# Editing an antibody Fv against an Aquimarina lipoyl-binding domain

The binder covers a surface of strands and loops, rich in glutamate, tyrosine and methionine, on a lipoyl-binding domain-containing protein from Aquimarina. All structures and binding effects here are computed predictions; none comes from a laboratory measurement.

Target sequence: METQEEKIMKELIKMPSAMEEPMRIGDICHLRNSKVKKGDIIIIIESENYYMEIEAPINGLIQYNVEKNQLVMTGDLLCTIDKEQDIRI

Starting Fv: VH: EVKLVESGGGLVQPGGSLRLSCATSGFTFSDYKMAWVRQPPGKALEWLAFIRDKANGETTDYSASVKGRFTISRDNSQSILYLQMNTLRAEDSATYYCARPKRTANALEYWGQGTLVTVSA VL: QVLMTQTPLSLPVSLGDQASISCRSSQSSDNSKMKQMLEWYLQKPGQSPKLLIYKVSYRASGVPDRFSGSGSGTDFTLKISRVEAEDLGVYYCFQRAKNQSTFGGGTKLEIK

Backbone model:
């Protein structure tokens, strides 16, 4: 079960439609639980003939749900971004 | 150390056949896709054929220039790649390279030294 | 059939010059999310080809940072910021397509 608070605070980044499937995670571009900015390339996904550069749609703290070399298909959850979480310690 | 060593080249008459071998070492051969590329003397590189790794069913792709005449195959137990060339023509004269792609990006990361095939009457 | 056109066919330079080599594909399979693989290889005299760049702009292991790749769609460029003697040879672009992979015709980088 999902709560309304989780939906509001998190952006879910899912694998887009691809011309070749399955594809494979080529690069995890940032450290886990680190801050990213809108437009940053956050995941590179590869197939035999193509690659994708997945961009962060918002600023926030990134949490990856995949790892390098993992096979992925359209609709798979790749990562979440917690919108502008407090990163101050 | 990754090594790729082609052999089996030589002089052959038009219409003849030849089988090239690529002996490999320094990696788990069955995990990698493999390719053949040729280069006629003084001319550009030409991709010929591709064979997938064991996990992807060892399926093959061919360029139009050799499809139906050439067969790429692999022996995973001996770590050898093959190219069977039939119905050879003068335009098949070239140095033939085997190459090992990167596992994820398919870029041709390692190349052998090549073996020369000359098709001449 | 994908055709790859390289220009120039011959590029005479002095050592230390900047060099730029173009590669044009006859078709593009790119969309907003999917980009087609594009690679650059160098073949030095008497040697086998070596991978320089893959995924348009990613340098292979051990390739100096004076080499850079760029481009999208049908138009791609390899740049060498300061040509050294070890950089001389023939450069090939390479594009994998679903049914066929194609090398460009080559660009010979040579001393003036």
């Amino acid at each position: 079960m999902e709560t309304q608070e989780e939906k509001i605070m998190k952006e879910l980044i899912k694998m887009p439609s691809a011309m070749e499937e399955p594809m494979r995670i080529g690069d995890i571009c940032h450290l886990r639980n680190s801050k990213v900015k809108k437009g940053d390339i956050i995941i590179i996904i590869e197939s035999e003939n193509y690659y994708m550069e997945i961009e962060a749609p918002i600023n926030g703290l990134i949490q990856y749900n995949v790892e390098k070399n993992q096979l992925v298909m359209t609709g798979d959850l790749l990562c979440t971004i917690d919108k502008e979480q407090d990163i101050r310690i | 150390e990754v090594k790729l060593v082609e052999s089996g080249g030589g002089l052959v008459q038009p219409g003849g056949s030849l089988r090239l071998s690529c002996a490999t070492s320094g990696f788990t051969f069955s995990d990698y896709k493999m390719a053949w590329v040729r280069q006629p003397p003084g001319k550009a590189l030409e991709w010929l054929a591709f064979i997938r790794d064991k996990a992807n069913g060892e399926t093959t792709d061919y360029s139009a220039s050799v499809k139906g005449r050439f067969t790429i195959s692999r022996d995973n137990s001996q770590s050898i790649l093959y190219l069977q060339m039939n119905t050879l023509r003068a335009e098949d004269s070239a140095t033939y390279y085997c190459a090992r792609p990167k596992r994820t990006a398919n870029a041709l990361e390692y190349w052998g030294q090549g073996t020369l095939v000359t098709v001449s009457a | 059939q994908v055709l790859m056109t390289q220009t120039p066919l011959s590029l005479p330079v002095s050592l230390g010059d900047q060099a730029s080599i173009s590669c044009r594909s006859s078709q593009s399979s790119d969309n907003s999310k999917m980009k087609q693989m594009l690679e650059w290889y160098l073949q030095k005299p008497g040697q086998s080809p070596k991978l320089l760049i893959y995924k348009v702009s990613y340098r292979a292991s051990g390739v100096p940072d004076r080499f850079s790749g760029s481009g999208s769609g049908t138009d791609f460029t390899l740049k060498i910021s300061r040509v050294e003697a070890e950089d001389l040879g023939v450069y090939y672009c390479f594009q994998r397509a679903k049914n066929q992979s194609t090398f460009g015709g080559g660009t010979k980088l040579e001393i003036k």

Binder residues carry H: for the heavy chain or L: for the light chain, and target residues have no prefix. Numbering is sequential along each chain and follows no antibody scheme. Each variant is made from, and compared with, the working design, meaning the best one so far.

## 1. L:Q36D/L:Y58G

What L:Q36D/L:Y58G produces is far weaker predicted binding. In the starting design, L:Gln36 in CDR-L1 rests against Tyr50, and L:Tyr58 in CDR-L2 against Ile44. The variant cannot be placed reliably on the target. Stripping away an aromatic ring or adding negative charge near an acidic surface could each be responsible. Neither edit is kept.

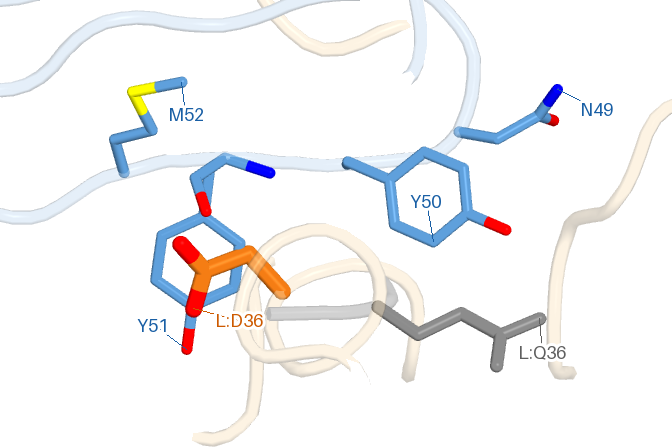
L:Q36D laid onto the earlier design's pose near Asn49, Tyr50 and Tyr51, with the old side chain gray, the new one orange and target residues blue. These views use one predicted model apiece and draw its polar contacts as dashes; the discussion ignores those that don't recur across predictions.

## 2. H:R52N/H:N106I

The modelled interaction of H:R52N/H:N106I loses much of its strength against the working design. Both original residues hold Glu48: H:Arg52 in CDR-H2 by a salt bridge, and H:Asn106 in CDR-H3 by a hydrogen bond to its backbone. No dependable binding mode emerges, perhaps because asparagine lacks the charge and isoleucine the polar group. The edits are dropped.

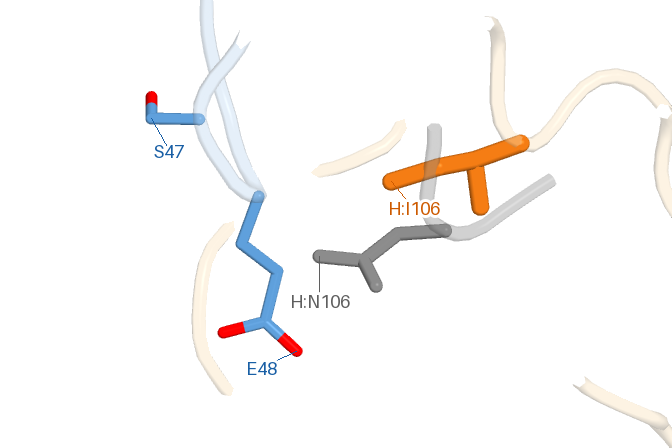
H:N106I beside Ser47 and Glu48.

## 3. L:K55I/L:Y58P/L:K98Y

All told, L:K55I/L:Y58P/L:K98Y is predicted to bind far more weakly. L:Lys55 in CDR-L2 normally forms salt bridges with Asp27 and Glu46 and lies against Tyr51, while L:Tyr58 covers Ile44 and L:Lys98 in CDR-L3 only grazes Asn49. The variant's placement is uncertain, but the CDR-L2 positions seem to have most to lose. The working design stands.

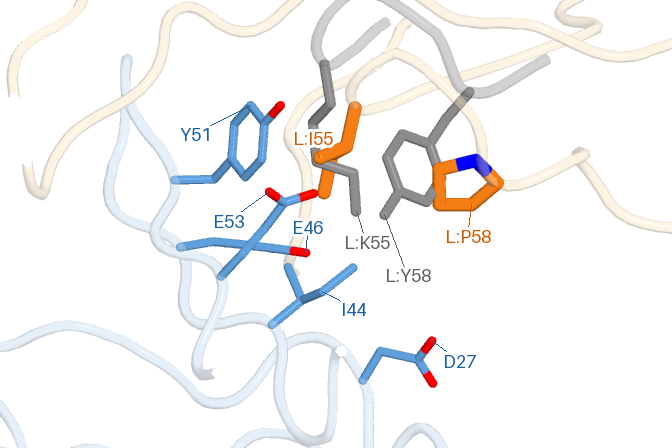
L:K55I/L:Y58P with Asp27, Ile44, Glu46, Tyr51 and Glu53.

## 4. H:N106Y/L:R96K/L:A97V

With H:N106Y/L:R96K/L:A97V, the binder is expected to bind less tightly. H:Tyr106 still hydrogen-bonds to Glu48, though no longer to its backbone. In CDR-L3, L:Lys96 gains a salt bridge to Glu48 and a hydrogen bond to Asn49, while L:Val97 stays peripheral. H:Lys33 loses its packing against Glu48, so the bulky tyrosine may disturb this site. The edits are discarded.

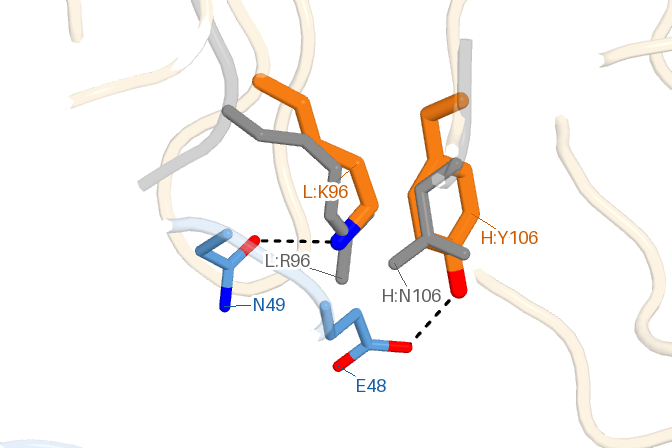
H:N106Y/L:R96K around Glu48 and Asn49.

## 5. H:A105F/L:A97R

Set against the working design, H:A105F/L:A97R comes out worse in the prediction. H:Phe105 presses on Glu46, which the alanine only brushes, and L:Arg97 remains at the fringe of Asn49. The contacts give no clear cause, although covering a carboxylate with a nonpolar ring can be costly. Neither edit carries forward.

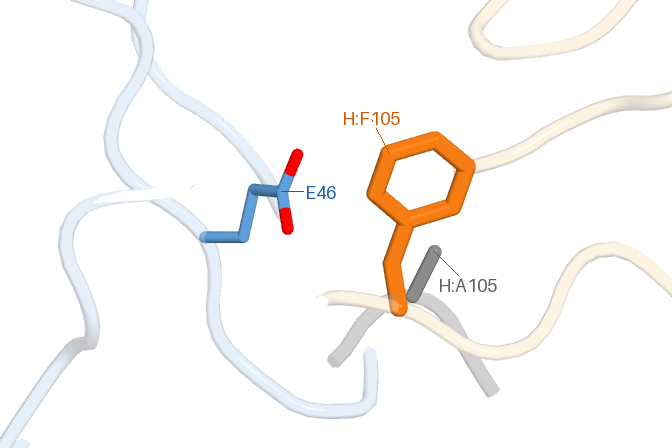
H:A105F next to Glu46.

## 6. H:A105G/L:K33N/L:V56I

After H:A105G/L:K33N/L:V56I, the modelled interface is plausibly more stable. The larger L:Ile56 sits against Tyr51, which valine hardly reaches, and neighbouring L:Lys55 gains contact with Ile44. L:Asn33 trades the lysine's packing on Pro16 for light contacts around it, H:Gly105 skims Glu46 and Ser47, and H:Lys33 loses its packing against Glu48. Better nonpolar cover may explain the gain, but no edit is isolated. All three enter the working design.

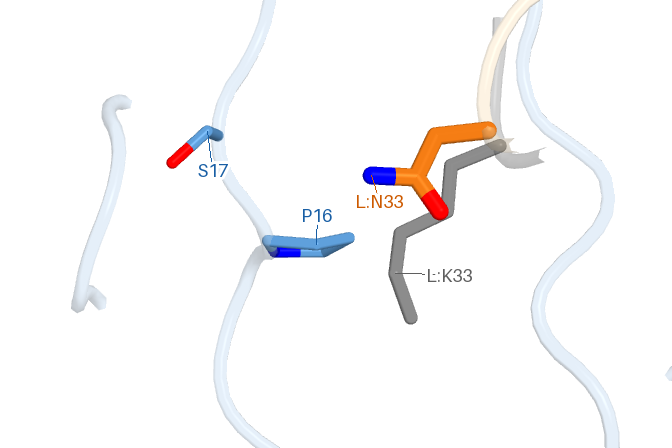
L:K33N near Pro16 and Ser17.

## 7. L:K35A/L:K55Y/L:R96K

L:K35A/L:K55Y/L:R96K produces much weaker computed binding. In the working design, L:Lys35 pairs with Glu53 and L:Lys55 with Asp27 and Glu46, and both lie against Tyr51. L:Arg96 makes little contact. No trustworthy pose is found, plausibly because alanine and tyrosine cannot replace those positive charges. The edits are rejected.

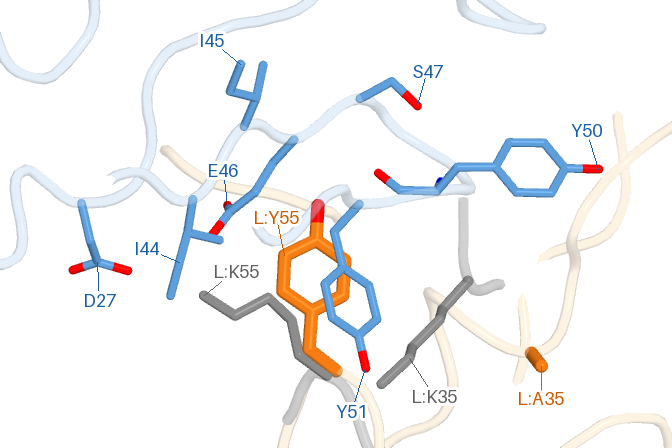
L:K35A/L:K55Y laid onto the earlier design's pose, near Asp27, Glu46 and Tyr51.

## 8. L:I56L/L:R96K

The predicted interaction of L:I56L/L:R96K keeps about the strength of the working design. Leucine covers Tyr51 as isoleucine does. L:Lys96 adds a salt bridge to Glu48 and a hydrogen bond to Asn49, but L:Ser29 loses its hydrogen bond and packing with Tyr50. Gains and losses may cancel, and the working design is unchanged.

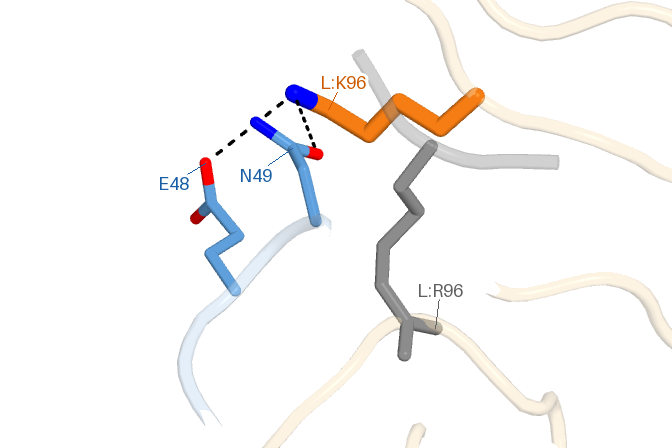
L:R96K beside Glu48 and Asn49.

## 9. L:R96L/L:A97R/L:K98D

Overall, L:R96L/L:A97R/L:K98D is predicted to bind much as before. L:Leu96 settles against Glu48 and Asn49, and L:Gln36 gains a hydrogen bond to the Asn49 backbone. L:Arg97 and L:Asp98 only graze Asn49, and the bond from the L:Lys98 backbone disappears. This stretch of CDR-L3 appears tolerant of very different side chains. The edits are not adopted.

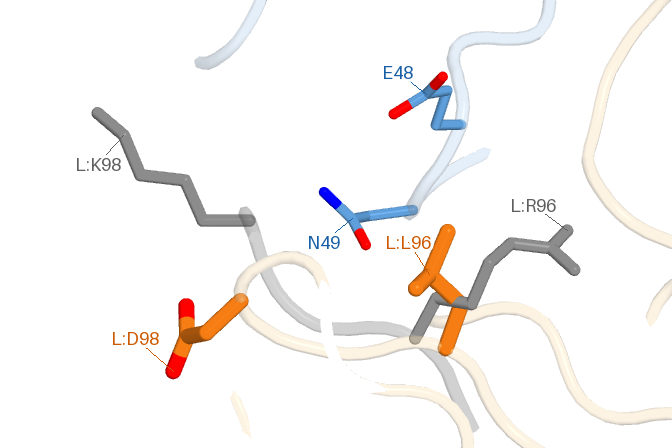
L:R96L/L:K98D with Glu48 and Asn49.

## 10. H:R103S/L:A97M

With H:R103S/L:A97M, binding is expected to be about as tight. Serine removes a positive charge close to the target's Arg24 and lightly touches Asn69, while L:Met97, like the alanine, finds no lasting contact. Relieving the apparent repulsion brings no evident benefit in this pair, and neither edit is kept.

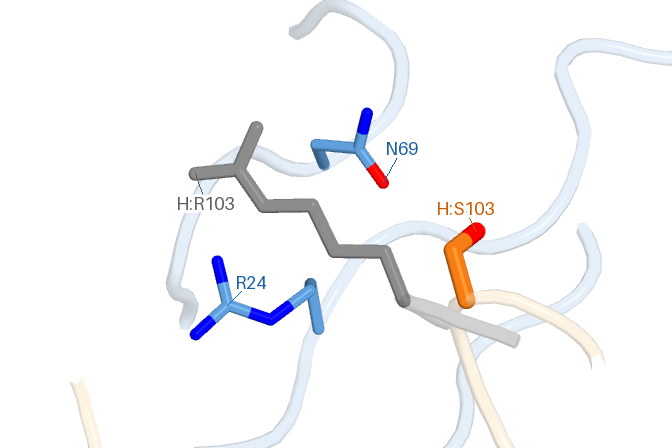
H:R103S with Arg24 and Asn69.

## 11. H:N106Y/L:S29F/L:K55Q

Compared with the working design, H:N106Y/L:S29F/L:K55Q is computed to be far worse. The original residues hydrogen-bond to the Glu48 backbone (H:Asn106) and Tyr50 (L:Ser29), and bridge to Asp27 and Glu46 (L:Lys55). The variant has no reliable placement. Glutamine's lack of charge is a likely problem, though either new ring could contribute. The edits are dropped.

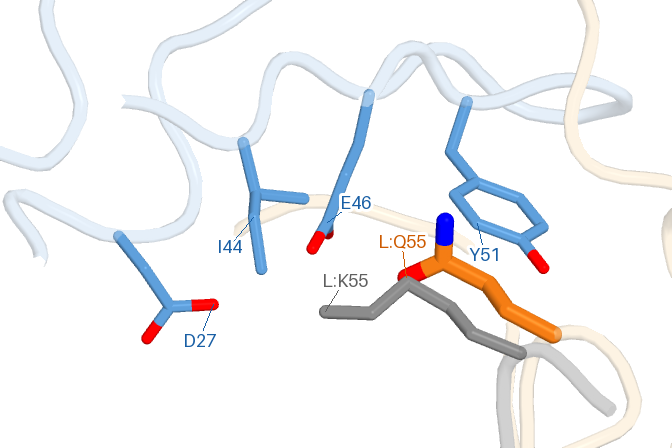
L:K55Q laid onto the earlier design's pose, with Asp27, Ile44, Glu46 and Tyr51.

## 12. L:Q36P/L:A97G

The predicted interface after L:Q36P/L:A97G is plausibly more stable. The contacts do not explain why. L:Pro36 only skims Asn49, Tyr50 and Tyr51, where glutamine rests on Tyr50, and L:Gly97 just reaches Asn49. L:Ser29 loses its hydrogen bond to Tyr50, and L:Lys55 its Asp27 salt bridge and Glu46 packing. Proline may stiffen CDR-L1 between L:Lys35 and L:Met37, which both pair with the target's backbone. Both edits join the working design.

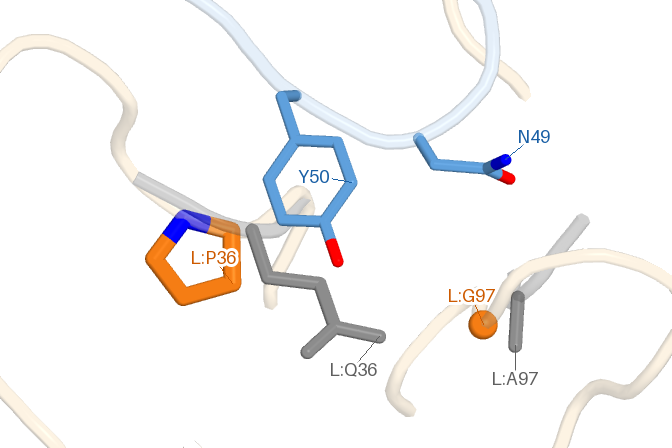
L:Q36P/L:A97G near Asn49 and Tyr50.

## 13. L:S29N/L:K35P/L:P36K

What L:S29N/L:K35P/L:P36K yields is far weaker modelled binding. L:Lys35 normally makes a main-chain hydrogen bond with Tyr51 and a salt bridge with Glu53, whereas L:Ser29 and L:Pro36 touch the target lightly. Proline has neither an amide hydrogen nor a charge, which may be why no convincing pose appears. Losing L:Pro36 could also matter. The working design stands.

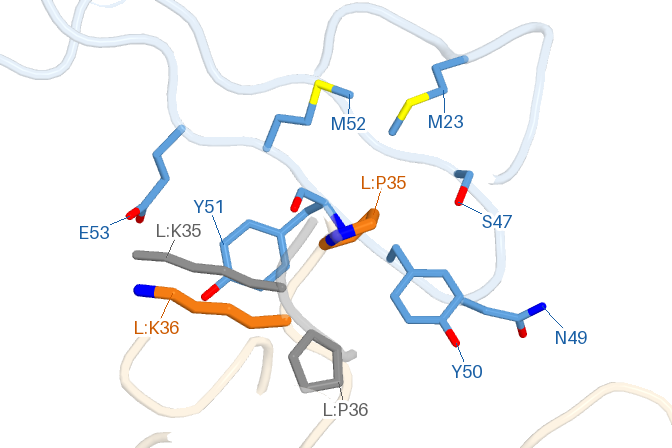
L:K35P/L:P36K laid onto the earlier design's pose, near Asn49, Tyr50, Tyr51 and Glu53.

## 14. H:T104Y/L:N33I/L:K55D

The interaction made by H:T104Y/L:N33I/L:K55D is predicted to lose a great deal of strength. H:Thr104 and L:Lys55 both engage Glu46 in the working design, and L:Asn33 now lies on Pro16 and bonds to the Ser17 backbone. The variant's pose is unresolved. Aspartate would probably repel Glu46, and isoleucine cannot make the asparagine's side-chain hydrogen bonds. The edits are discarded.

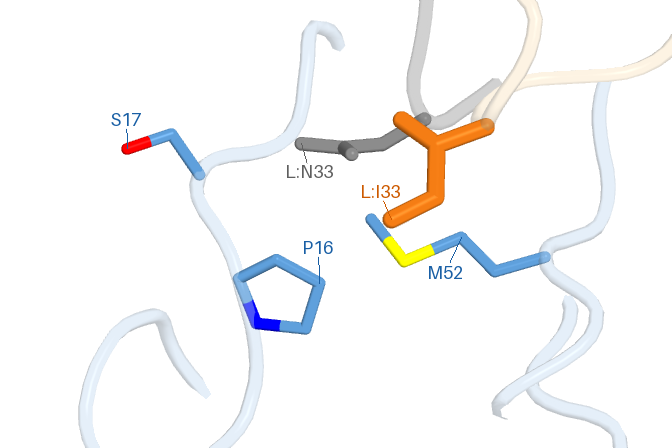
L:N33I with Pro16, Ser17 and Met52.

## 15. L:S29V/L:S32P

All told, L:S29V/L:S32P is predicted to bind more strongly. L:Val29 nestles against Met19 and Tyr50, where serine only brushes Met19, and its nonpolar side chain suits both neighbours. L:Pro32, like the serine it replaces, has no persistent contact but may steady the loop. Their contributions cannot be separated, and both are carried forward.

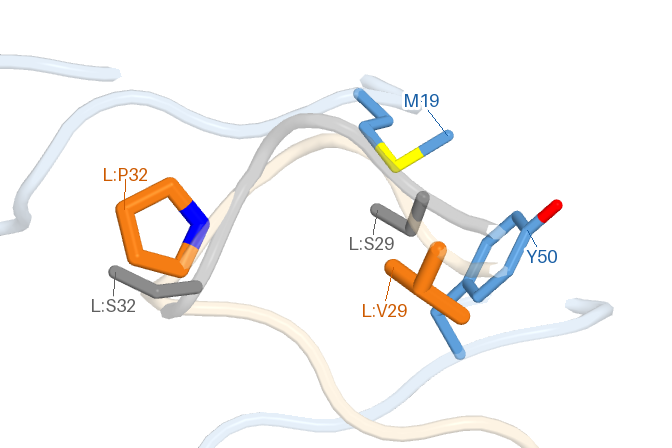
L:S29V/L:S32P with Met19 and Tyr50.

## 16. H:T104S/H:N106G/L:R96T

With H:T104S/H:N106G/L:R96T, the binder is expected to hold on about as tightly. H:Ser104 preserves the hydrogen bond to Glu46. H:Gly106 gives up the bond to the Glu48 backbone, but L:Thr96 bonds to that backbone and to Asn49, possibly compensating. L:Lys55 also gains packing against Ile44. The working design stays as it is.

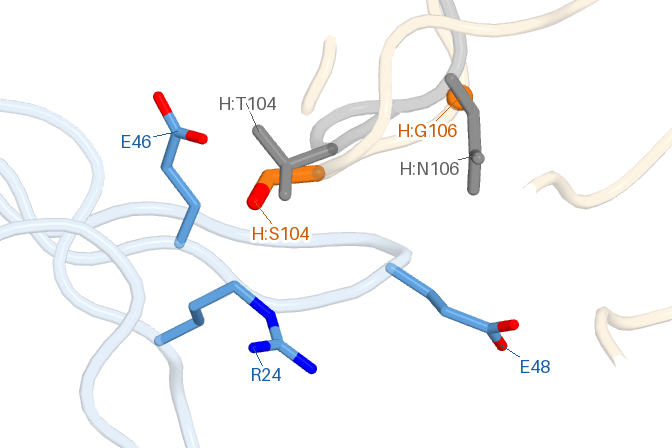
H:T104S/H:N106G with Arg24, Glu46 and Glu48.

## 17. H:N106Y/L:D30T/L:K55I

Relative to the working design, the prediction for H:N106Y/L:D30T/L:K55I is far worse. L:Asp30 has only a glancing contact with Met19, but H:Asn106 bonds to the Glu48 backbone and L:Lys55 pairs with Glu46. The variant cannot be positioned with confidence. As in variant 11, the missing lysine charge and the added tyrosine are both suspects. Nothing is kept.

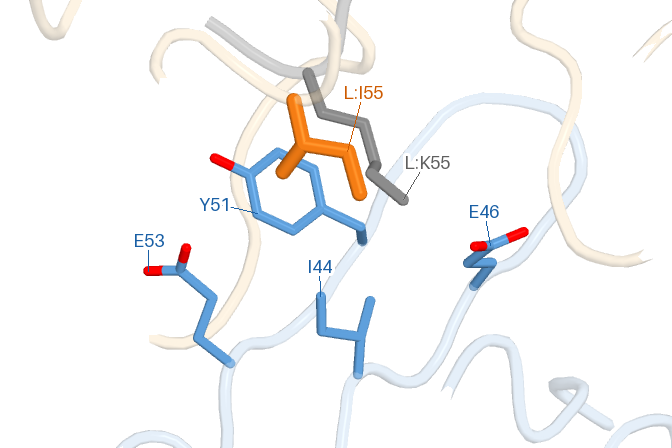
L:K55I among Ile44, Glu46, Tyr51 and Glu53.

## 18. L:D30G/L:N33E

After L:D30G/L:N33E, the computed interface is plausibly much less stable. L:Glu33 loses the asparagine's packing on Pro16 and hydrogen bonds to Ser17, and merely grazes Tyr51 and Met52. L:Gly30 brushes Tyr50 instead of Met19, and L:Asn31 no longer rests on Met19. A more flexible loop and a poorly placed carboxylate may both contribute. The edits are rejected.

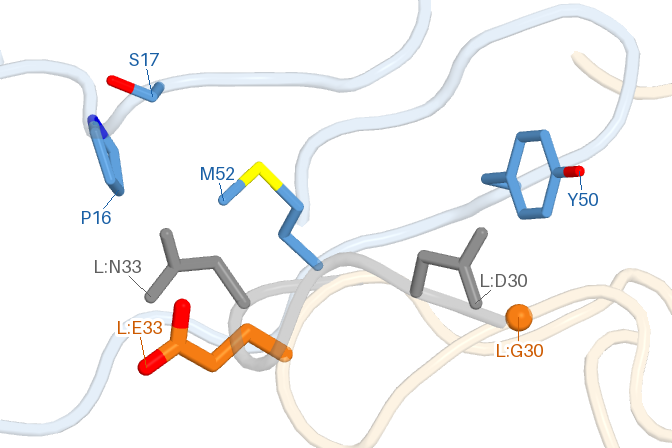
L:D30G/L:N33E with Pro16, Ser17, Tyr50 and Met52.

## The resulting design

The best design is variant 15, which combines H:A105G with L:S29V/L:S32P/L:K33N/L:Q36P/L:V56I/L:A97G. It is predicted to bind far better than the start, and its interface is modelled with confidence.

Final Fv: VH: EVKLVESGGGLVQPGGSLRLSCATSGFTFSDYKMAWVRQPPGKALEWLAFIRDKANGETTDYSASVKGRFTISRDNSQSILYLQMNTLRAEDSATYYCARPKRTGNALEYWGQGTLVTVSA VL: QVLMTQTPLSLPVSLGDQASISCRSSQSVDNPNMKPMLEWYLQKPGQSPKLLIYKISYRASGVPDRFSGSGSGTDFTLKISRVEAEDLGVYYCFQRGKNQSTFGGGTKLEIK

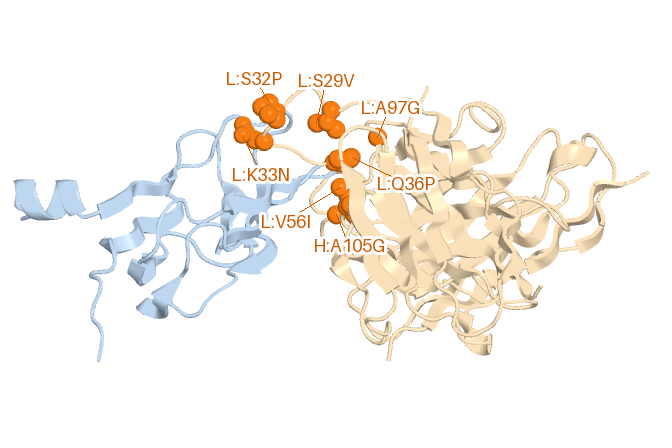
The final complex, with the target pale blue, the binder pale orange and side chains that differ from the start as orange spheres.

## What this target wants from a binder

The predictions favor positive side chains facing the target's glutamates: L:Lys55 at Glu46, L:Lys35 at Glu53, and H:Lys33 and H:Arg52 at Glu48. Every variant that replaces L:Lys55, L:Lys35 or H:Arg52 fares far worse, though always alongside other edits. A small hydroxyl side chain, H:Thr104 or H:Ser104, also suits Glu46.

CDR-L1 carries much of the remaining interface. L:Lys35 and L:Met37 pair with the backbone of Tyr51 and Asn49, nonpolar L:Val29 and L:Met34 cover Met19 and Tyr50, and neutral, polar L:Asn31 and L:Asn33 bond to Ser17. In CDR-L2, the favored design has aliphatic L:Ile56 on Tyr51 and aromatic L:Tyr58 on Ile44 and Glu53. L:Pro32, L:Pro36, L:Gly97 and H:Gly105 each arrive in an improved combination, perhaps by shaping their loops.

The predictions disfavor combinations that put acidic residues at light-chain positions 33, 36 or 55, place proline at L:35, remove L:Tyr58, or add aromatic bulk at heavy-chain positions 104 to 106. Extra contacts from L:96 bring no net predicted gain in any variant tried, so a new contact alone is a poor reason to keep an edit.